User: How can a nanobody grip a site where hydrophobic and aromatic side chains from strands and a helix lie among charged residues? The target is a bacterial caffeoyl-CoA O-methyltransferase.

Target sequence: MSIFLVAARNILEIGTLGGYSTIWLARALPSGGRIVTLEASEKHAEIARSNIERANLNDRIEIRVGLALDSLKQIENEKYEPFYFIFIDADKQNNPAYFEWALKLSRPGTVIIGDNVVREGEVIDNTSNDPRVQGIRRFYELIAAEPRVSATALQTVGSKGYDGFVMAVVKE

Starting nanobody: QLQLVESGGGLVQAGGSMRLSCAASGSYDPVFMGWHRQAPGKQRELVAAILFGKLFYDDSVKGRFTISRDNTKNTVYLQMNSLKVEDTAVYYCARLVLDEGPRLYWGQGTQVTVSS

The predicted pose of the binder on its target:
């Protein structure tokens, strides 16, 4: 019964879409590691399953369909091991909540990456009451103020929206 | 341990072109590859990156700079066109590798000087 616990090399992805980043991450995993990827849309999940099967990565990737905040709560209730890498690329208005969950499900050395692209036909400028834009701004504020992470960011704001990402490393 | 070596810097006239190279020692498949620069008296800033195959550029370099990768040579490039005096900086490459743990590696830097 006595065993030495070995930290899992698992990745959490919030937002699967077509599964392209999911596949890139799966190919970077060490042996025995897995990706848990969260997708609210059954249609997107079906597309991702097809792409993952074509890539022969079914045994490395678990898709959970449902609202991401519900799936995150289920993962916590399952007492899942902390993730060593977390990628946030879903509904931007919820990015602050996703960051709080990422910290909760992380450990020292975990890398958290947020993809903060918002593209719409309308110009994102003085009408920045868009909940997605507000979510991205709050996300940057939370990360900048969070003493448990060291972060770097690339963010541009232009006539076609936001284009950027943030990378945060969980400290002790 | 991964080591990153930048090359290709030097002196160039405004309006000119230059290509920087970042060769990595060892066999890695990085999740993130980026170019940063630090101008005199300024903080280091990320100017171009590849993240999961997606390309990102700072507004100041969009349309002029192109980041690319040659997997067979384990090398990342920054093609810089239409260079301006304000592009003068030390350029650093960086990579994030997931391996046994996520780790961000930096090169030593290469000077780019754009003269008017």
């Amino acid at each position: 019964m006595s065993i030495f616990l070995v930290a899992a090399r698992n990745i959490l992805e919030i937002g699967t879409l077509g599964g392209y980043s999911t596949i890139w991450l799966a190919r970077a995993l060490p042996s025995g590691g897995r990706i848990v990827t969260l997708e609210a849309s059954e249609k997107h999940a079906e597309i991702a399953r097809s792409n993952i099967e074509r890539a022969n990565l079914n045994d490395r990737i678990e898709i959970r369909v449902g609202l991401a905040l519900d799936s995150l709560k289920q993962i916590e209730n399952e007492k899942y091991e902390p993730f060593y890498f977390i990628f946030i690329d879903a509904d931007k208005q919820n990015n602050p909540a996703y960051f709080e969950w990422a910290l909760k499900l992380s450990r020292p050395g975990t890398v958290i990456i947020g993809d903060n692209v918002v593209r719409e036909g309308e110009v994102i400028d003085n009408t920045s009451n868009d909940p997605r834009v507000q979510g991205i701004r709050r996300f940057y504020e939370l990360i900048a103020a969070e003493p448990r992470v060291s972060a770097t960011a690339l963010q541009t704001v232009g006539s076609k929206g936001y284009d950027g990402f943030v990378m945060a490393v969980v400290k002790e | 341990q991964l080591q990153l070596v930048e090359s290709g810097g030097g002196l160039v006239q405004a309006g000119g072109s230059m290509r920087l190279s970042c060769a990595a020692s060892g066999s890695y498949d990085p999740v993130f590859m980026g170019w940063h620069r630090q101008a005199p008296g300024k903080q280091r800033e990320l100017v171009a990156a590849i993240l999961f195959g997606k390309l990102f550029y700072d507004d100041s370099v969009k349309g002029r700079f192109t980041i690319s990768r040659d997997n067979t040579k384990n090398t990342v490039y920054l093609q810089m066109n239409s260079l301006k005096v304000e592009d003068t900086a030390v350029y650093y490459c960086a990579r994030l590798v997931l391996d046994e743990g996520p780790r961000l590696y930096w090169g030593q830097g290469t000077q780019v000087t754009v003269s008017s």

Reply: It has to cover nonpolar surface while leaving polar groups with partners or water. The structures and binding effects here are computed rather than measured, so they may be mistaken. Numbering is sequential along each chain and follows no antibody scheme.

User: What does E100Q do in the binder's CDR3?

Reply: Glu100 only grazes target Arg9 and Tyr84. The variant ranks about level, so the parent sequence stays. Gln100 brushes target Arg9 and Pro30, suggesting that the charge matters little at this fringe.

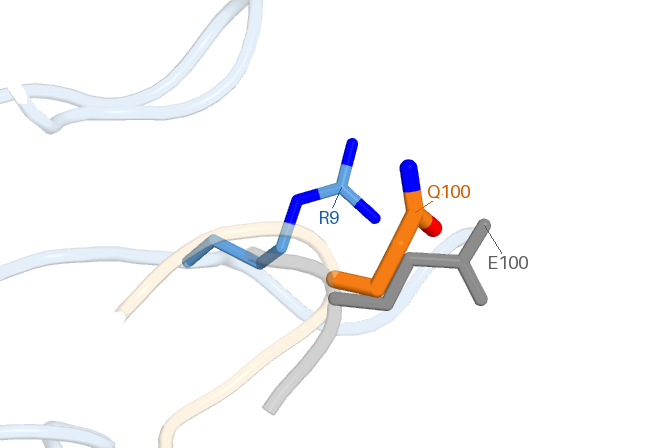
E100Q near target Arg9, with the old side chain gray, the new one orange and target residues blue. The close-ups each come from a single predicted structure, whose polar contacts are dashed; the discussion ignores those that don't recur across predictions.

User: What about F52Y/L98V/G101Y?

Reply: In CDR2, Phe52 lies against target Ser21, Trp24, Leu25, Phe85 and Phe87. In CDR3, Leu98 meets target Phe85 and Gly101 skims Tyr84. The modelled interaction gets weaker. Tyr52 keeps only Trp24 and Phe87, Val98 shifts to Tyr84, and Tyr101 stays peripheral. An added hydroxyl in a greasy patch or a shorter residue 98 could be responsible.

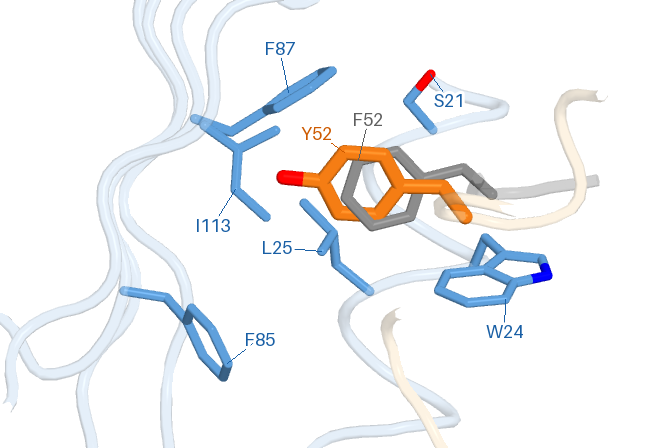
F52Y with target Ser21, Trp24, Leu25, Phe85 and Phe87.

User: And L51T?

Reply: Leu51 in CDR2 rests on target Ile113 and Phe165. The ranking is essentially unchanged, and the mutation is not kept. Thr51 meets target Met167 in a different binding pose, so this says little about how threonine suits the original spot.

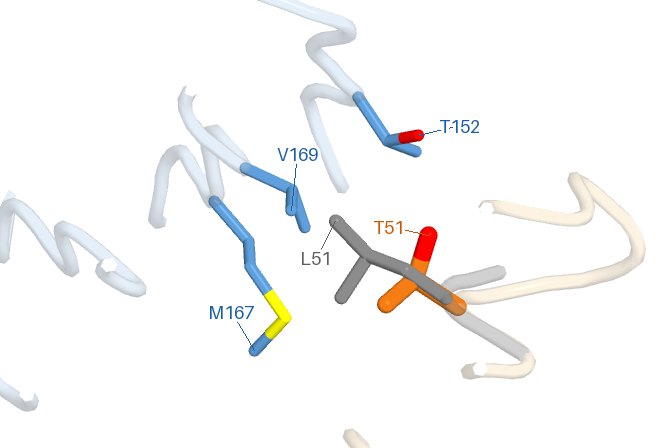
L51T, with the old binder laid onto the new pose, near target Thr152, Met167 and Val169.

User: How does F32M/D99L/L104W fare?

Reply: Phe32 in CDR1 contacts target Phe165. In CDR3, Asp99 makes a backbone hydrogen bond to target Tyr84, while Leu104 has no stable partner. This variant ranks higher and becomes the parent sequence. Met32 and Leu99 preserve those contacts and Trp104 reaches target Met167, although binder Leu96 eases away from target Val111. The large indole plausibly covers more nonpolar surface, but no single mutation can take the credit.

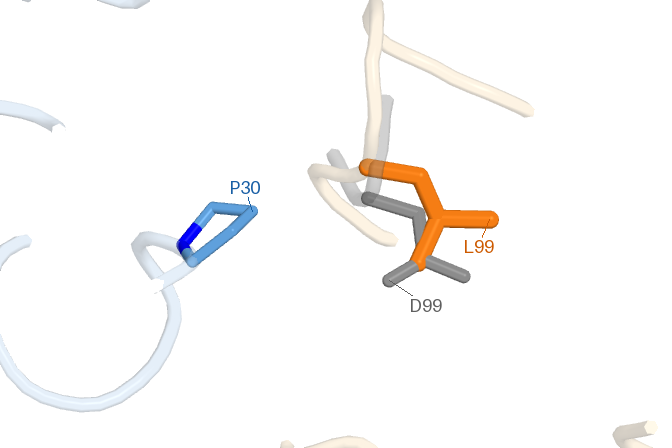
D99L beside target Pro30.

User: What happens with P102I?

Reply: Pro102 in CDR3 sits against target Tyr84 and Val111. The calculation strongly disfavors the change. Ile102 touches the same residues, so its contacts do not explain the drop. Elsewhere, binder Leu98 loses target Ala28 and binder Phe56 gains target Asp163. Proline's ring may hold the loop in a useful shape.

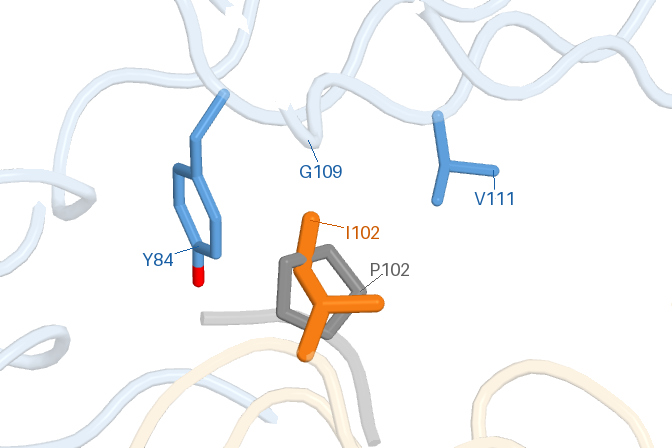
P102I with target Tyr84, Gly109 and Val111.

User: And F52L/L99D/W104L?

Reply: Binder Phe52 touches target Ser21, Trp24, Leu25 and Phe87, Leu99 bonds to Tyr84, and Trp104 covers Met167. The result is about even, leaving the parent sequence in place. Leu52 keeps all but Ser21, Asp99 and Leu104 make only glancing contacts, and the Tyr84 bond passes to binder Leu98. Binder Met32 also leaves target Phe165. Gains and losses may be cancelling.

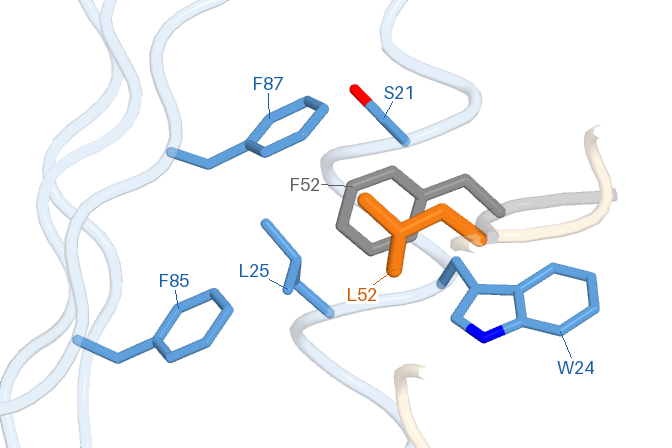
F52L among target Ser21, Trp24, Leu25, Phe85 and Phe87.

User: What does L98I do?

Reply: Binder Leu98 lies on target Ala28 and Phe85. The variant ranks lower. Yet Ile98 keeps both and adds target Ile11 and Tyr84, including a backbone hydrogen bond to the latter, while binder Val31 loses target Leu25. Branching next to the backbone may strain the loop, a reminder that extra contacts need not mean a better fit.

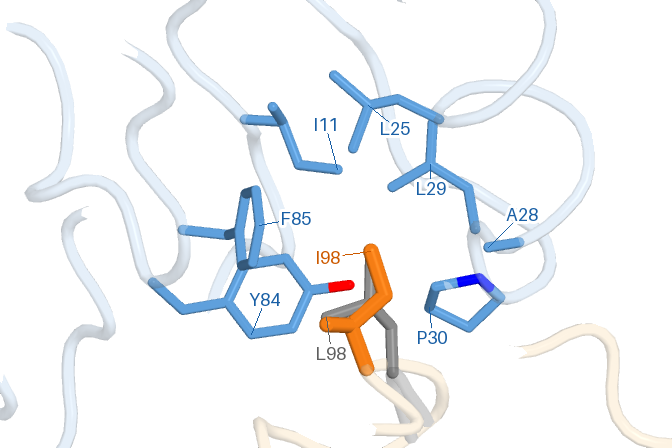
L98I with target Ile11, Ala28, Tyr84 and Phe85.

User: What about F52L alone?

Reply: Binder Phe52 again starts against target Ser21, Trp24, Leu25 and Phe87. The modelled interface improves, and the mutation is carried forward. Leu52 holds Trp24, Leu25 and Phe87, while binder Asp29, Met32 and Leu98 gain target Ala28, Met167 and Ile11, respectively, and some other contacts lapse. A smaller hydrophobe may let the loops settle differently. The earlier tie now suggests that Leu99 and Trp104 help as a pair, without separating them.

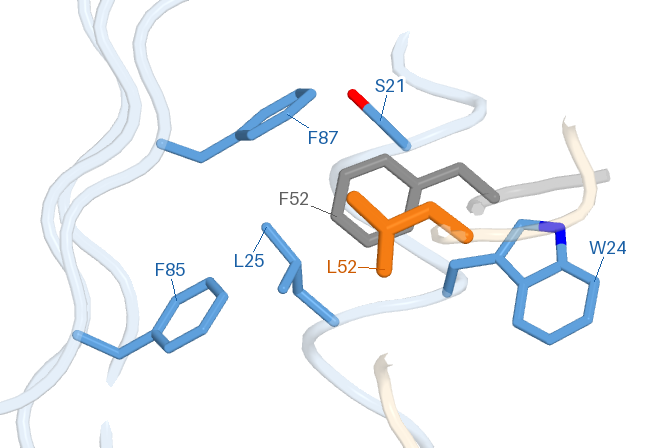
F52L facing target Ser21, Trp24, Leu25, Phe85 and Phe87.

User: How about D29R/K54Y/P102F?

Reply: Asp29 in CDR1 touches target Ala28, Lys54 in CDR2 forms a salt bridge with target Asp115, and Pro102 meets target Tyr84 and Val111. This variant ranks far lower. No reliable pose emerges, so its contacts cannot be described. Losing the salt bridge or the proline could contribute, as could the charge reversal.

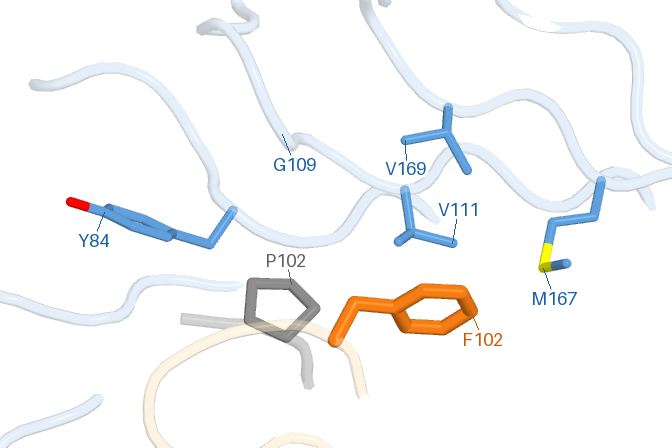
P102F with target Tyr84, Gly109, Val111, Met167 and Val169.

User: And L96V?

Reply: Leu96 in CDR3 lightly brushes target Phe85, Val111 and Met167. The modelled interface deteriorates. Val96 settles against Met167, but binder Met32 loses target Phe165 and binder Leu98 loses target Ile11. The longer leucine may support its neighbors.

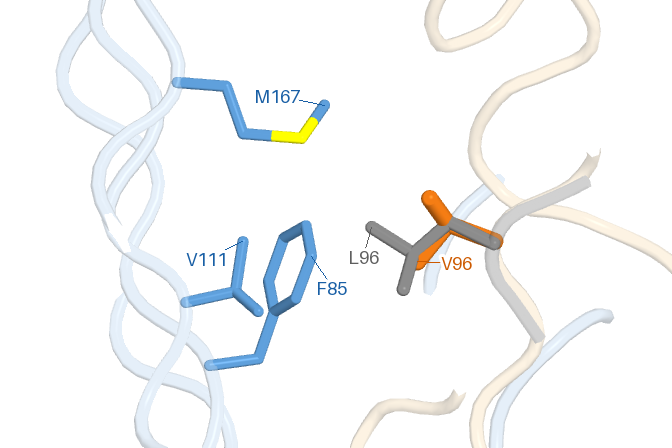
L96V near target Phe85, Val111 and Met167.

User: What comes of G101K?

Reply: Binder Gly101 scarcely reaches target Tyr84. The calculation has no real preference, so glycine stays. Lys101 is similarly detached, and binder Asp29 slips off target Ala28. There appears to be room for a side chain here, but little for lysine to engage.

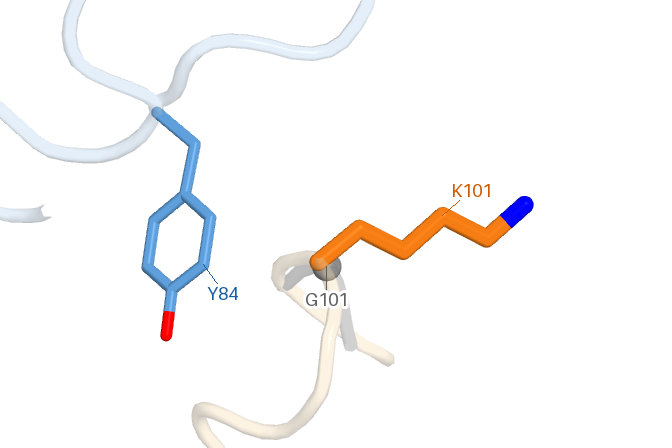
G101K beside target Tyr84.

User: What about L51P?

Reply: Binder Leu51 spans target Ile113 and Phe165. With proline, the modelled interaction gets weaker. Pro51 retains only Phe165, so its shorter reach or its backbone constraint may be the cost.

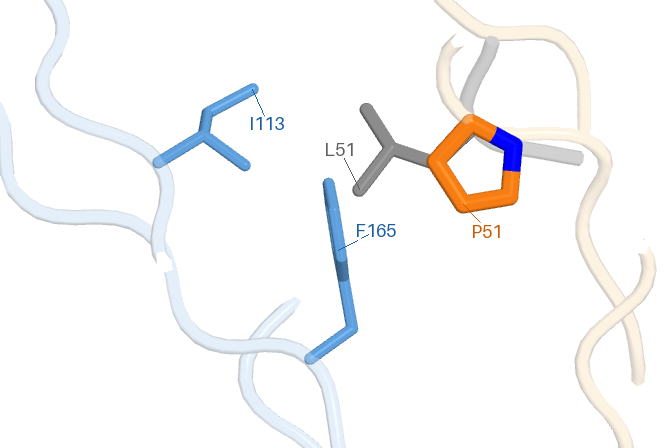
L51P with target Ile113 and Phe165.

User: And D29N?

Reply: Binder Asp29 rests against target Ala28. The calculation favors this variant, which becomes the parent sequence. Asn29 keeps that contact and hydrogen bonds to the backbone of target Arg27, while binder Leu52 picks up target Ser21. An amide can donate a hydrogen bond where a carboxylate cannot, which probably explains the gain.

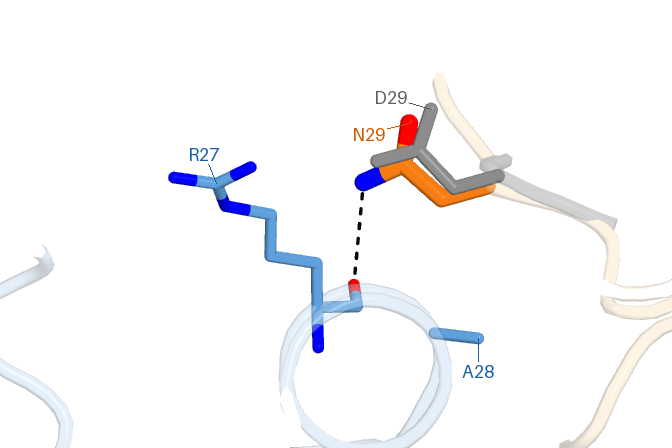
D29N beside target Arg27 and Ala28.

User: How does L99T fare?

Reply: Binder Leu99 makes the backbone hydrogen bond to target Tyr84. The variant is disfavored by the calculation. Thr99 loses the bond and merely skims target Pro30 and Tyr84, although binder Lys54 gains a salt bridge to target Asp89. The side chain may influence backbone placement, but leucine is not required for this bond, since Asp99 makes it in the starting design.

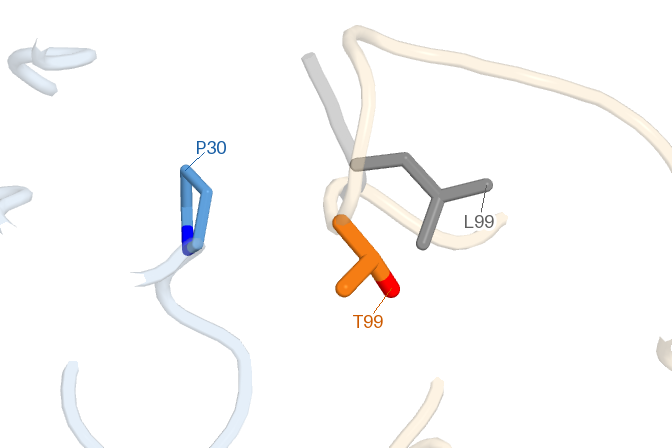
L99T near target Pro30.

User: What happens with L52I/L99W/P102W?

Reply: Binder Leu52 contacts target Ser21, Trp24, Leu25 and Phe87, Leu99 bonds to Tyr84, and Pro102 lies on Tyr84 and Val111. The modelled interaction gets much weaker. Ile52 keeps its partners, Trp99 has no lasting contact, and Trp102 trades Tyr84 for target Val169. Disruption of CDR3 is a likely cause, consistent with the other Pro102 replacements, though the mutations are not separated.

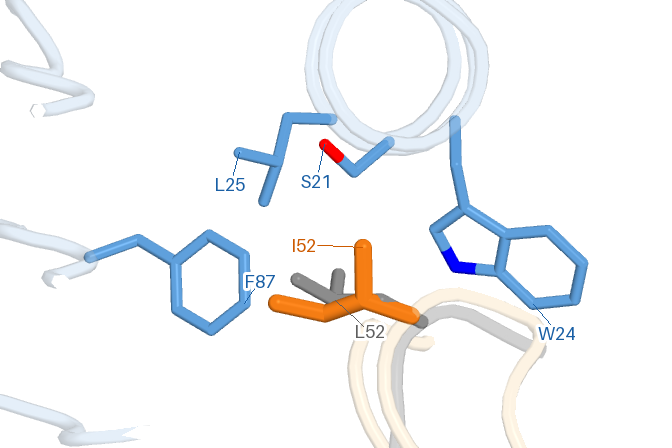
L52I among target Ser21, Trp24, Leu25 and Phe87.

User: Which design ranks highest overall?

Reply: The one carrying D29N/F32M/F52L/D99L/L104W, which ranks far above the start and has a confidently predicted interface.

Its sequence: QLQLVESGGGLVQAGGSMRLSCAASGSYNPVMMGWHRQAPGKQRELVAAILLGKLFYDDSVKGRFTISRDNTKNTVYLQMNSLKVEDTAVYYCARLVLLEGPRWYWGQGTQVTVSS

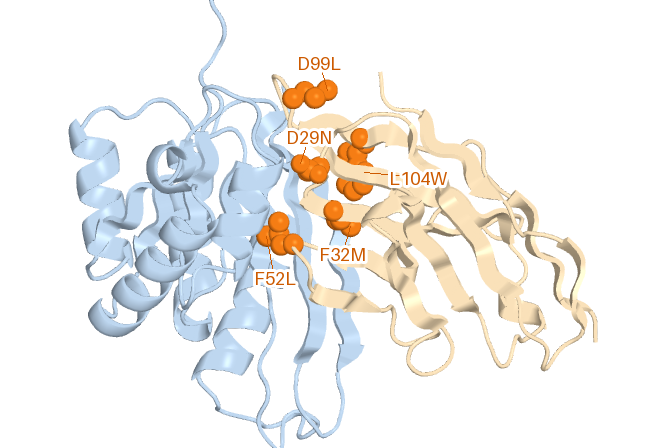
The whole final complex, with the target pale blue, the binder pale orange and side chains that differ from the start as orange spheres.

User: What does this target want from a binder?

Reply: The predictions favor a broad hydrophobic face. Binder Met32, Leu46, Leu51 and Phe56 gather around target Phe165, and Trp104 covers target Met167. Leucine is preferred at binder position 52, against target Trp24, Leu25 and Phe87, and at 98, against target Ile11 and Phe85. Binder Pro102 sits on target Tyr84 and Val111.

Polar contacts complete the modelled interface: binder Asn29 bonds to the target's Arg27 backbone, and Leu99 makes a backbone bond to target Tyr84. Binder Lys54 and Lys62 pair with target Asp115 and Asp163, though neither is tested alone.

Binder positions 100 and 101 appear tolerant. The predictions argue against replacing Pro102, putting proline at 51, or swapping the leucines at 96, 98 and 99 for side chains that branch next to the backbone.